# Mutating a minibinder against a DUF2513 domain-containing protein

The target is a bacterial DUF2513 domain-containing protein: MICDLNLIRKLILAVEAGPTGYVQDEIEINGYSEEQIGYHAYLLINAGLANGIDVTTIADTSPQWTILHLTSAGHDFADAARDESIWQKATGIAKEKAGNVTLDVMKQILIHLINKTLGFDDS

The starting minibinder is: SEEEEREEIRERYLEYLEKAKERIEELKDIVDEDMFDLMKDVAELLEERIEEADEIGFAYYAQIVRLVKLAKNVGGDDEAIKEELKEIKEELRQ

This is the structural model for those sequences.
Amino acid sequence: MICDLNLIRKLILAVEAGPTGYVQDEIEINGYSEEQIGYHAYLLINAGLANGIDVTTIADTSPQWTILHLTSAGHDFADAARDESIWQKATGIAKEKAGNVTLDVMKQILIHLINKTLGFDDS
Amino acid sequence: SEEEEREEIRERYLEYLEKAKERIEELKDIVDEDMFDLMKDVAELLEERIEEADEIGFAYYAQIVRLVKLAKNVGGDDEAIKEELKEIKEELRQ
């Protein structure tokens, strides 16, 4: 299953907006299946942006995780992802440069764009 | 307070589990008796453990999610599903 950056964006923002605590309500994102959401939760956790627990069963065809909460890095990512201008610029750069966009590449681009915007650019 | 948060989480888990039980009951006349009994046994053990637990961790929620996923996929590899349900049941009996 391929990483869908639109789903990554929507999922991480939905988790951040959710209630604090140990229970995550079943997240529904229009246009995406439960399998896609569970796999993208895995991608977020594997990238260090969220903590959660493995809920994969024999019936699944991909890793399936559920998210407990975002990490500090996850909140930073969500802050950058919330800005439409920064997000569109980052995805454009990633697609042009990589062809296939990974979450790790997107993390690096967002960090650089935020640093550049704040004047912390190490050119 | 910490006690109030713990009891809210317990209530949310029990509510989610109740939805899972309703889904399992819809399968009563669709799946074989062994499958139905296994799903019911797991749900009842989960309820008992959640009600009795002094600390409500995310592991209980994960087991409810796994039960729901297995129930949604009956009609596939049902022998593998039964094996996983037996493993969950054994884990909960510890």
């Amino acid at each position: 299953m391929i990483c869908d950056l639109n789903l990554i964006r929507k999922l991480i923002l939905a988790v951040e907006a959710g209630p604090t605590g140990y229970v995550q309500d079943e997240i529904e994102i229009n246009g995406y299946s439960e399998e896609q959401i569970g796999y993208h939760a895995y991608l977020l956790i594997n990238a260090g942006l969220a903590n959660g627990i493995d809920v994969t069963t024999i019936a699944d065809t991909s890793p399936q995780w559920t998210i407990l909460h975002l990490t500090s890095a996850g909140h930073d990512f969500a802050d950058a992802a919330r800005d439409e201008s920064i997000w569109q610029k980052a995805t454009g750069i990633a697609k042009e440069k990589a062809g296939n966009v990974t979450l790790d590449v997107m993390k690096q681009i967002l960090i650089h764009l935020i640093n550049k915007t704040l004047g912390f650019d190490d050119s | 307070s910490e006690e109030e948060e713990r009891e809210e989480i317990r209530e949310r888990y029990l509510e989610y589990l109740e939805k899972a039980k309703e889904r399992i009951e819809e399968l009563k006349d669709i799946v074989d008796e062994d499958m139905f009994d296994l799903m019911k046994d797991v749900a009842e053990l989960l309820e008992e453990r959640i009600e009795e637990a002094d600390e409500i961790g995310f592991a209980y929620y994960a087991q409810i999610v796994r039960l729901v996923k297995l129930a949604k996929n009956v009609g596939g590899d049902d022998e593998a599903i039964k094996e996983e349900l037996k493993e969950i049941k054994e884990e909960l009996r510890q």

All structures and binding effects described here are predicted by computation, not measured in a laboratory.

Trial 1. Upon mutating the binder's arginine 12 to glutamate, valine 65 to isoleucine and arginine 66 to lysine, the complex is predicted to form less readily. Arg12 rests against target Val23, whereas Glu12 only grazes target Tyr22. Ile65 keeps the contact with target Val55, and Lys66 those with target Val55 and Thr57. With three mutations at once, the cause is unclear. The starting design stays.

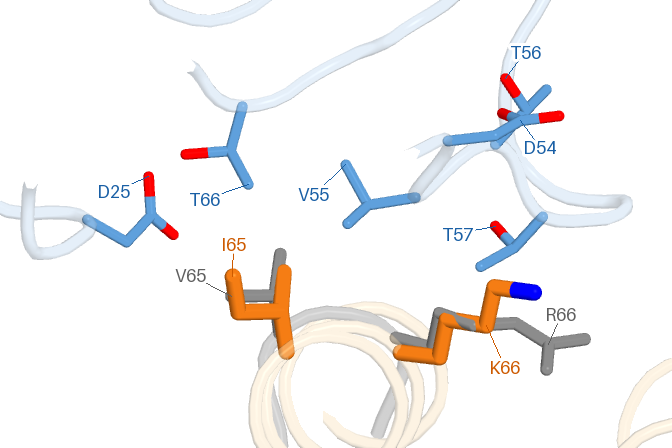
Arginine 66 to lysine and valine 65 to isoleucine near target Val55 and Thr57, with old side chains gray, new ones orange and target residues blue. These views use one predicted model apiece and draw its polar contacts as dashes; a bond that most other predictions lack is treated as absent in the text.

Trial 2. Should tyrosine 13 become phenylalanine, valine 65 isoleucine and aspartate 77 lysine, recognition of the target is expected to improve. Phe13 still meets target Val23 without the hydroxyl. Ile65, one carbon larger than valine, reaches target Thr66 as well as Val55, and Lys77, in a loop, now brushes target Ile58. Fuller nonpolar packing may be what helps. All three mutations carry forward.

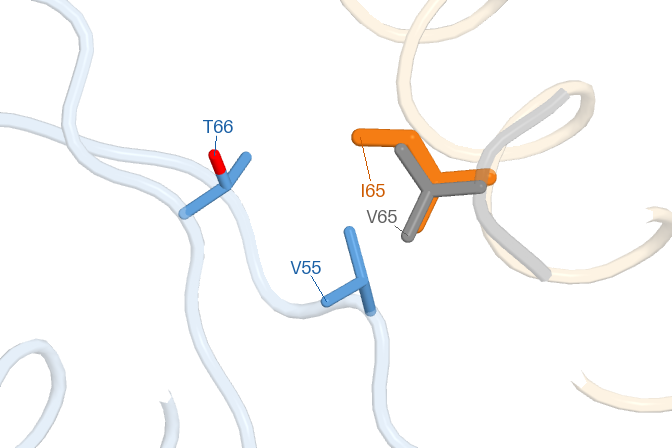
Valine 65 to isoleucine, with target Val55 and Thr66.

Trial 3. For arginine 12 to glutamate alone, predicted affinity is improved. Arg12 touches target Val23 and forms a salt bridge with target Asp25. Glu12 instead lies against target Tyr22 and Val23 and hydrogen bonds to the backbone of both. A carboxylate can accept bonds from a loop's backbone NH groups, as arginine's side chain cannot. These bonds are absent in trial 1, so the benefit seems to depend on the surrounding residues. Glu12 is kept.

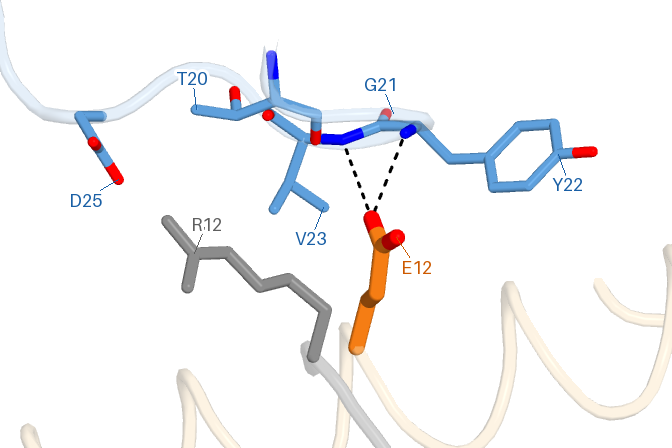
Arginine 12 to glutamate, beside target Tyr22, Val23 and Asp25.

Trial 4. With glutamate 5 changed to glutamine and glutamate 12 to aspartate, the modelled complex forms less readily. Gln5 loses touch with target Tyr22, as does the binder's unchanged Glu8. Asp12 still meets target Val23 but makes neither backbone hydrogen bond, probably because it carries the same charge on a side chain one carbon shorter. Neither mutation is kept.

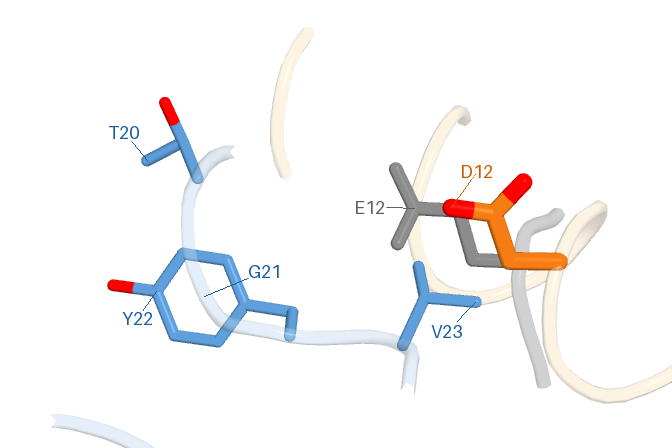
Glutamate 12 to aspartate, beside target Gly21, Tyr22 and Val23.

Trial 5. If alanine 62 goes to serine and isoleucine 65 to leucine, predicted recognition deteriorates sharply. In the best design so far, Ala62 sits against target Ile53, and Ile65 against target Val55 and Thr66. The variant cannot be placed reliably on the target, so its contacts are unknown. A hydroxyl beside a nonpolar residue, or leucine's different branching, could spoil the fit. Both are dropped.

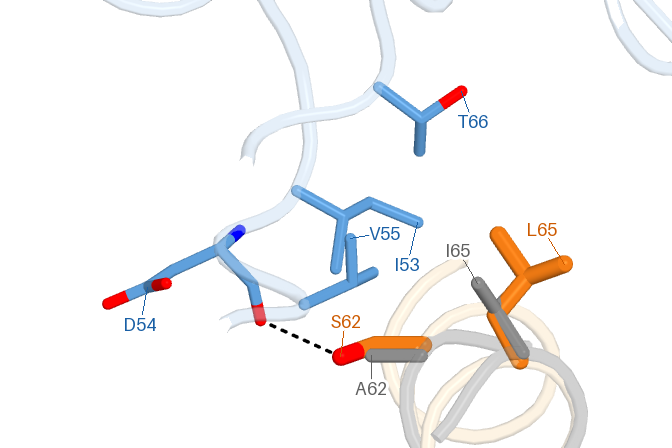
Isoleucine 65 to leucine and alanine 62 to serine, with target Ile53, Val55 and Thr66.

Trial 6. Upon mutating isoleucine 65 to lysine and arginine 66 to tyrosine, the complex is predicted to form far less readily. Lys65 keeps target Thr66 but trades Val55 for Ile53, while Tyr66 adds target Thr56 to the arginine's partners, Val55 and Thr57. New contacts need not be favorable ones: placing lysine's charge against a largely nonpolar patch is plausibly costly. The pair is discarded.

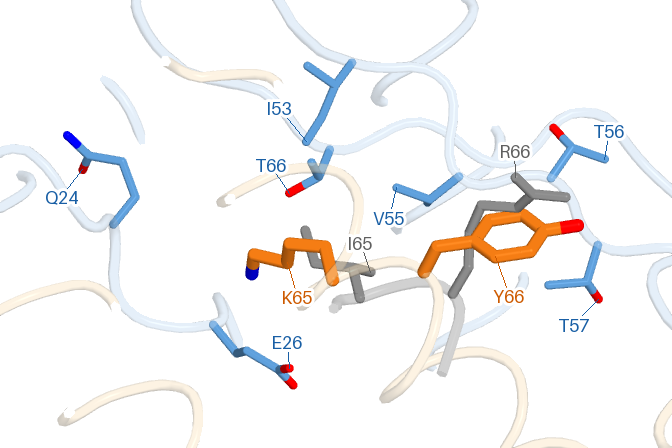
Arginine 66 to tyrosine and isoleucine 65 to lysine, with target Ile53, Val55, Thr56, Thr57 and Thr66.

Trial 7. Should glutamate 8 and isoleucine 65 both become serine, and lysine 69 arginine, recognition is expected to deteriorate greatly. Ser8 loses target Tyr22, and the small Ser65 loses target Thr66. Arg69 preserves the salt bridge to target Asp60 and hydrogen bonds to target Gln64. However, the binder shifts, and its Glu12 lets go of the target backbone, perhaps because the serines offer too little support. None of these mutations stays.

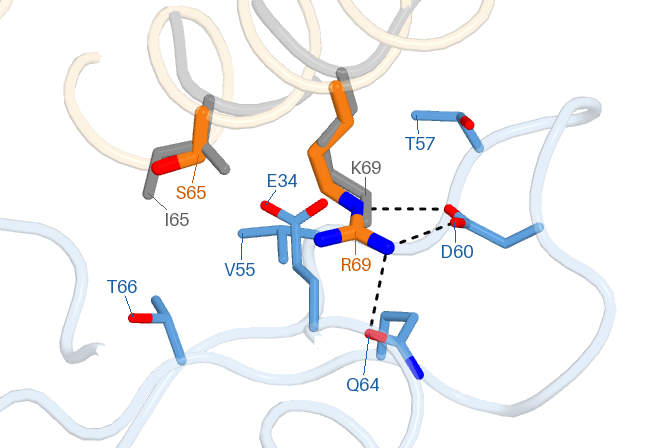
Lysine 69 to arginine and isoleucine 65 to serine, with target Val55, Asp60, Gln64 and Thr66.

Trial 8. For glutamate 12 to serine, tyrosine 16 to lysine and leucine 70 to valine, predicted affinity is severely compromised. Beforehand, Glu12 bonds to the backbone of target Tyr22 and Val23, Tyr16 skims target Glu26, and Leu70 leans on target Thr57. No trustworthy arrangement emerges for the variant. Serine is probably too short to replace Glu12, though the other mutations may share the blame. All are dropped.

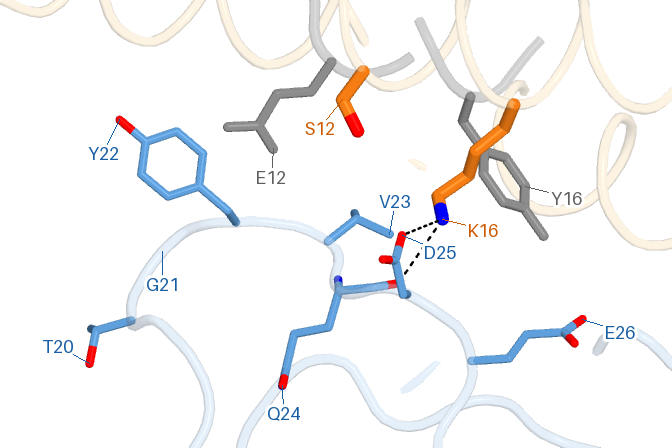
Glutamate 12 to serine and tyrosine 16 to lysine, near target Tyr22, Val23 and Glu26.

Trial 9. After mutating tyrosine 61 to methionine, leucine 70 to glutamine and asparagine 73 to methionine, the modelled complex forms much less readily. Tyr61 normally spans target Val23, Ile53 and Leu68 and hydrogen bonds to the backbone of target Gln24. Leu70 and Asn73 touch target Thr57 and Ala59, respectively. The variant's placement is uncertain, but losing Tyr61's ring and hydroxyl is a likely contributor. The best design so far stands.

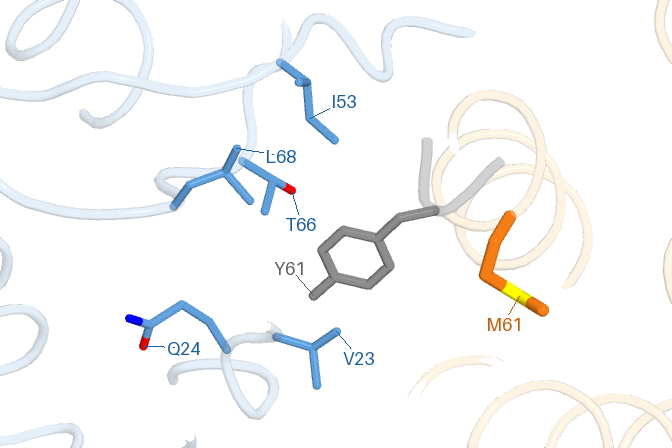
Tyrosine 61 to methionine, overlaid on the earlier design's pose, with target Val23, Gln24, Ile53 and Leu68.

Trial 10. If glutamate 8 goes to methionine and tyrosine 61 to serine, predicted recognition deteriorates badly. Met8 does not hold on to target Tyr22. Ser61 retains only target Val23, giving up Ile53, Leu68 and the bond to Gln24. The binder's Glu12 also loses its hydrogen bonds to the target backbone, which suggests the large ring may help keep other contacts aligned. Neither mutation carries forward.

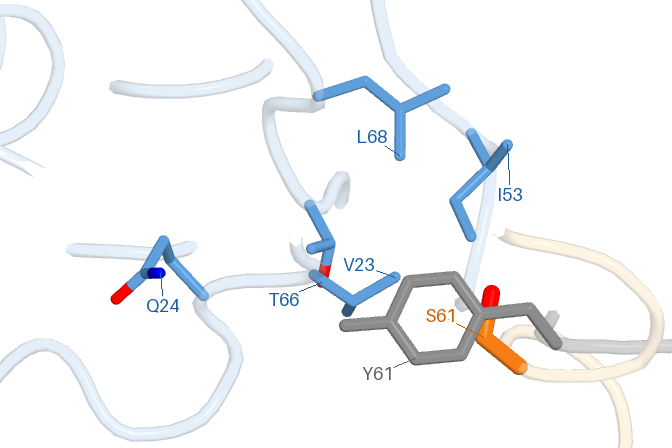
Tyrosine 61 to serine, with target Val23, Gln24, Ile53 and Leu68.

Trial 11. For tyrosine 16 to isoleucine, predicted affinity is heavily compromised. Tyr16 makes only glancing contact with target Glu26, and Ile16 has no stable partner, a difference too small to explain the result. Elsewhere, binder Phe58 and Tyr61 both lose target Ile53, so the tyrosine may influence how the whole binder sits. Tyr16 stays.

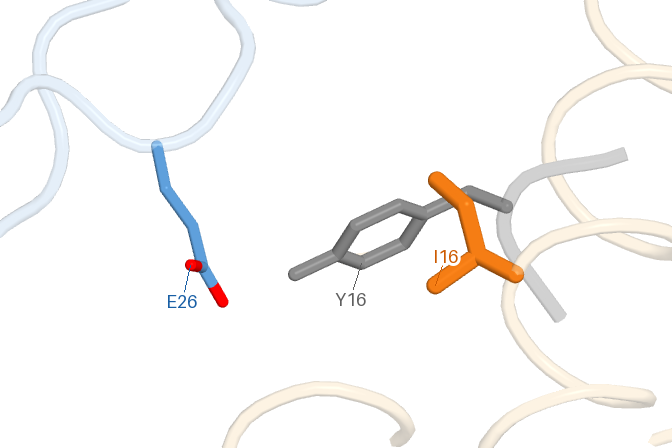
Tyrosine 16 to isoleucine, near target Glu26.

Trial 12. Upon mutating isoleucine 65, lysine 77 and isoleucine 81 all to phenylalanine, the complex is expected to form far less readily. Ile65 fits against target Val55 and Thr66, while Lys77 and Ile81 only graze target Ile58. There is no dependable structure for the new complex. A rigid ring may be too bulky at position 65, but this trial cannot single it out. All three are discarded.

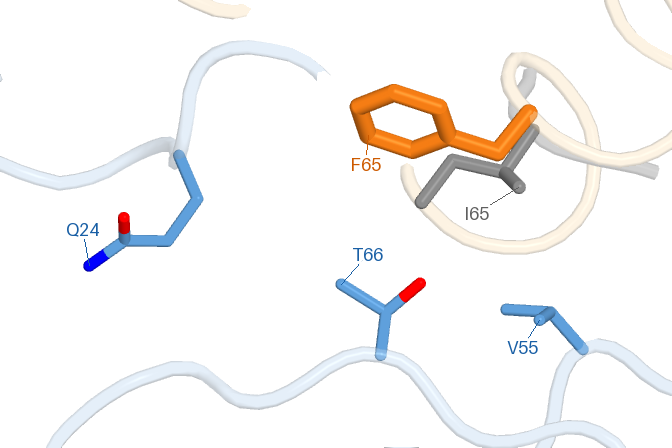
Isoleucine 65 to phenylalanine, overlaid on the earlier design's pose, with target Gln24, Val55 and Thr66.

Trial 13. Should phenylalanine 58 become asparagine, lysine 69 arginine and alanine 80 leucine, recognition is predicted to improve. Asn58 keeps target Ile53 but gives up the ring's packing against target Tyr22 and Leu68. Leu80, like the alanine, touches target Ile58. Arg69 retains the salt bridge to target Asp60, exchanges target Thr57 for Gln64, and hydrogen bonds to the backbone of target Val55. Arginine's broad tip can serve several partners at once, which may help here, although it does not rescue trial 7. All three mutations carry forward.

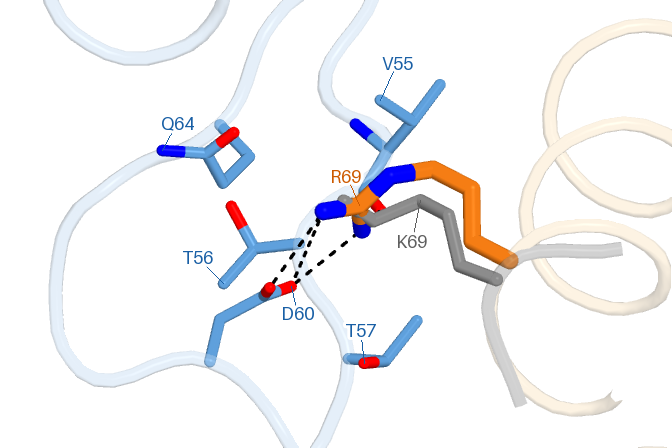
Lysine 69 to arginine, with target Val55, Thr57, Asp60 and Gln64.

Trial 14. For arginine 66 to lysine and leucine 70 to alanine, predicted affinity is improved. Lys66 still lies along target Val55 and Thr57 but lacks the arginine's bond to the backbone of target Asp54, and Ala70 no longer reaches Thr57. The gains appear on the binder's first helix, where Tyr16 hydrogen bonds to target Glu26 and Glu12 meets target Gly21. Trimming these two side chains together may let the binder settle differently. This becomes the best design so far.

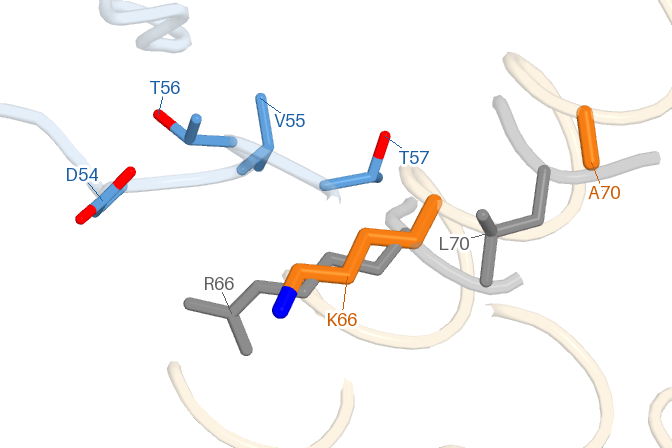
Arginine 66 to lysine and leucine 70 to alanine, with target Asp54, Val55 and Thr57.

Trial 15. With arginine 23 changed to tyrosine, isoleucine 81 to phenylalanine and glutamate 84 to tyrosine, the modelled complex forms much less readily. Target Glu26 loses both its salt bridge to binder Arg23 and its hydrogen bond to binder Tyr16. Tyr84 stays against target Thr57 and Ile58 but lacks glutamate's bond to the Ile58 backbone. Phe81's added packing against target Thr57 and Ala59 apparently cannot replace these polar links. The mutations are dropped.

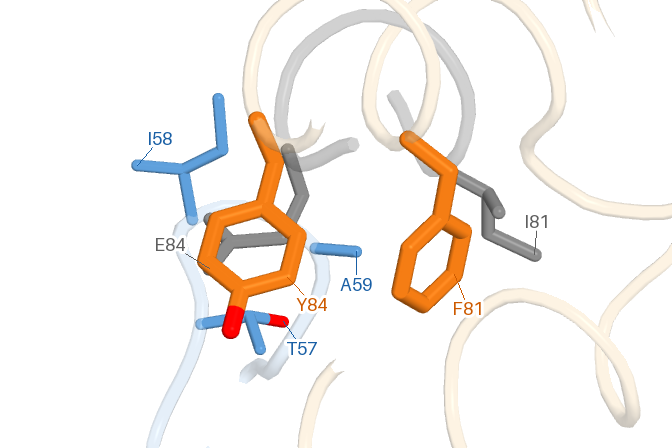
Glutamate 84 to tyrosine and isoleucine 81 to phenylalanine, with target Thr57, Ile58 and Ala59.

Trial 16. If tyrosine 16 goes to glutamate, asparagine 58 to tyrosine and tyrosine 61 to leucine, expected recognition deteriorates steeply. The original residues hydrogen bond to target Glu26, Tyr22 and Gln24, respectively, and the variant finds no convincing position. Glu16 could repel target Glu26, while Leu61 has neither the ring nor the hydroxyl that tyrosine uses. None is kept.

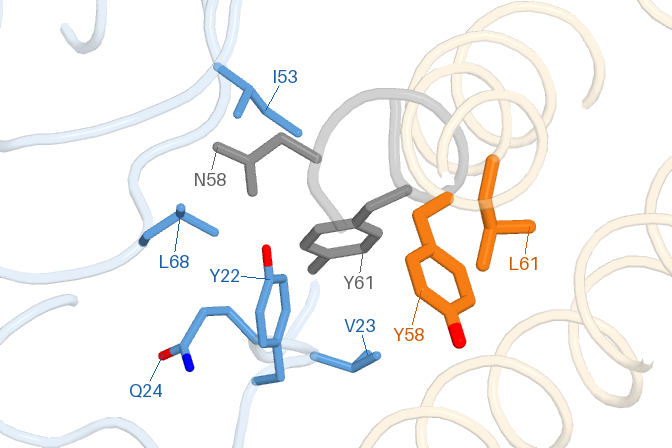
Tyrosine 61 to leucine and asparagine 58 to tyrosine, overlaid on the earlier design's pose, with target Tyr22, Val23, Gln24 and Ile53.

Trial 17. For arginine 69 to glutamate, predicted affinity is severely compromised. Arg69 pairs with target Asp60, bonds to the backbone of target Val55 and rests against target Gln64. The variant's contacts cannot be assigned, but the chemistry suggests a cause: glutamate cannot donate that hydrogen bond, and it would bring a negative charge up to the negative Asp60. Arg69 stays.

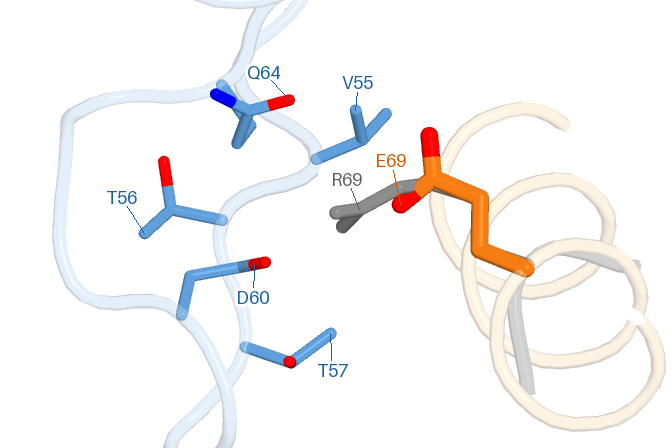
Arginine 69 to glutamate, overlaid on the earlier design's pose, with target Val55, Asp60 and Gln64.

Trial 18. Upon mutating tyrosine 16 to isoleucine, alanine 62 to isoleucine and glutamate 84 to histidine, the complex is predicted to form far less readily. Ile16 loses target Val23 and Glu26, Ile62 presses on target Ile53 where alanine only brushes it, and His84 keeps target Thr57 but loses Ile58 and its backbone bond. Ile16 is harmful alone in trial 11, so it probably contributes here. The variant is discarded.

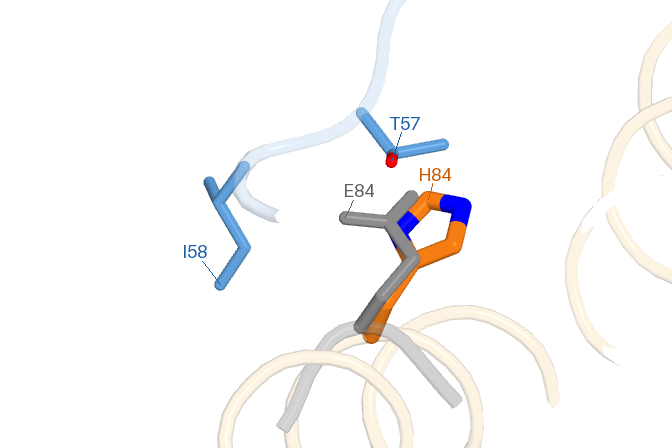
Glutamate 84 to histidine, with target Thr57 and Ile58.

The best design overall comes from trial 14 and is predicted to bind far better than the start. It carries Glu12, Phe13, Asn58, Ile65, Lys66, Arg69, Ala70, Lys77 and Leu80.

Its sequence is: SEEEEREEIREEFLEYLEKAKERIEELKDIVDEDMFDLMKDVAELLEERIEEADEIGNAYYAQIIKLVRAAKNVGGKDELIKEELKEIKEELRQ

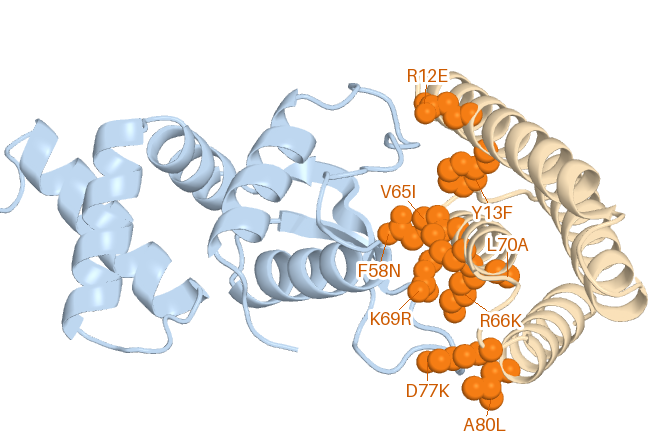
The whole final complex, with the target pale blue, the binder pale orange and side chains that differ from the start as orange spheres.

What does this target want from a binder? At the center, the predictions favor a tyrosine at binder position 61, covering target Tyr22, Val23, Ile53 and Leu68 while bonding to the Gln24 backbone. Beside it they favor a medium-sized, branched nonpolar residue, Ile65, against target Val55 and Thr66, and a small one at position 62.

Around that center, they favor polar partners for the target's loops. Binder Glu12 and Glu84 bond to the target backbone, Arg69 pairs with target Asp60, and Tyr16 and Arg23 share target Glu26.

The clearest things to avoid, each predicted to be costly on its own, are glutamate at position 69 and isoleucine at position 16. Trials with combined mutations also argue, less conclusively, against shortening Glu12, replacing Tyr61, Arg23 or Glu84, and putting leucine or a charged, polar or aromatic side chain at position 65.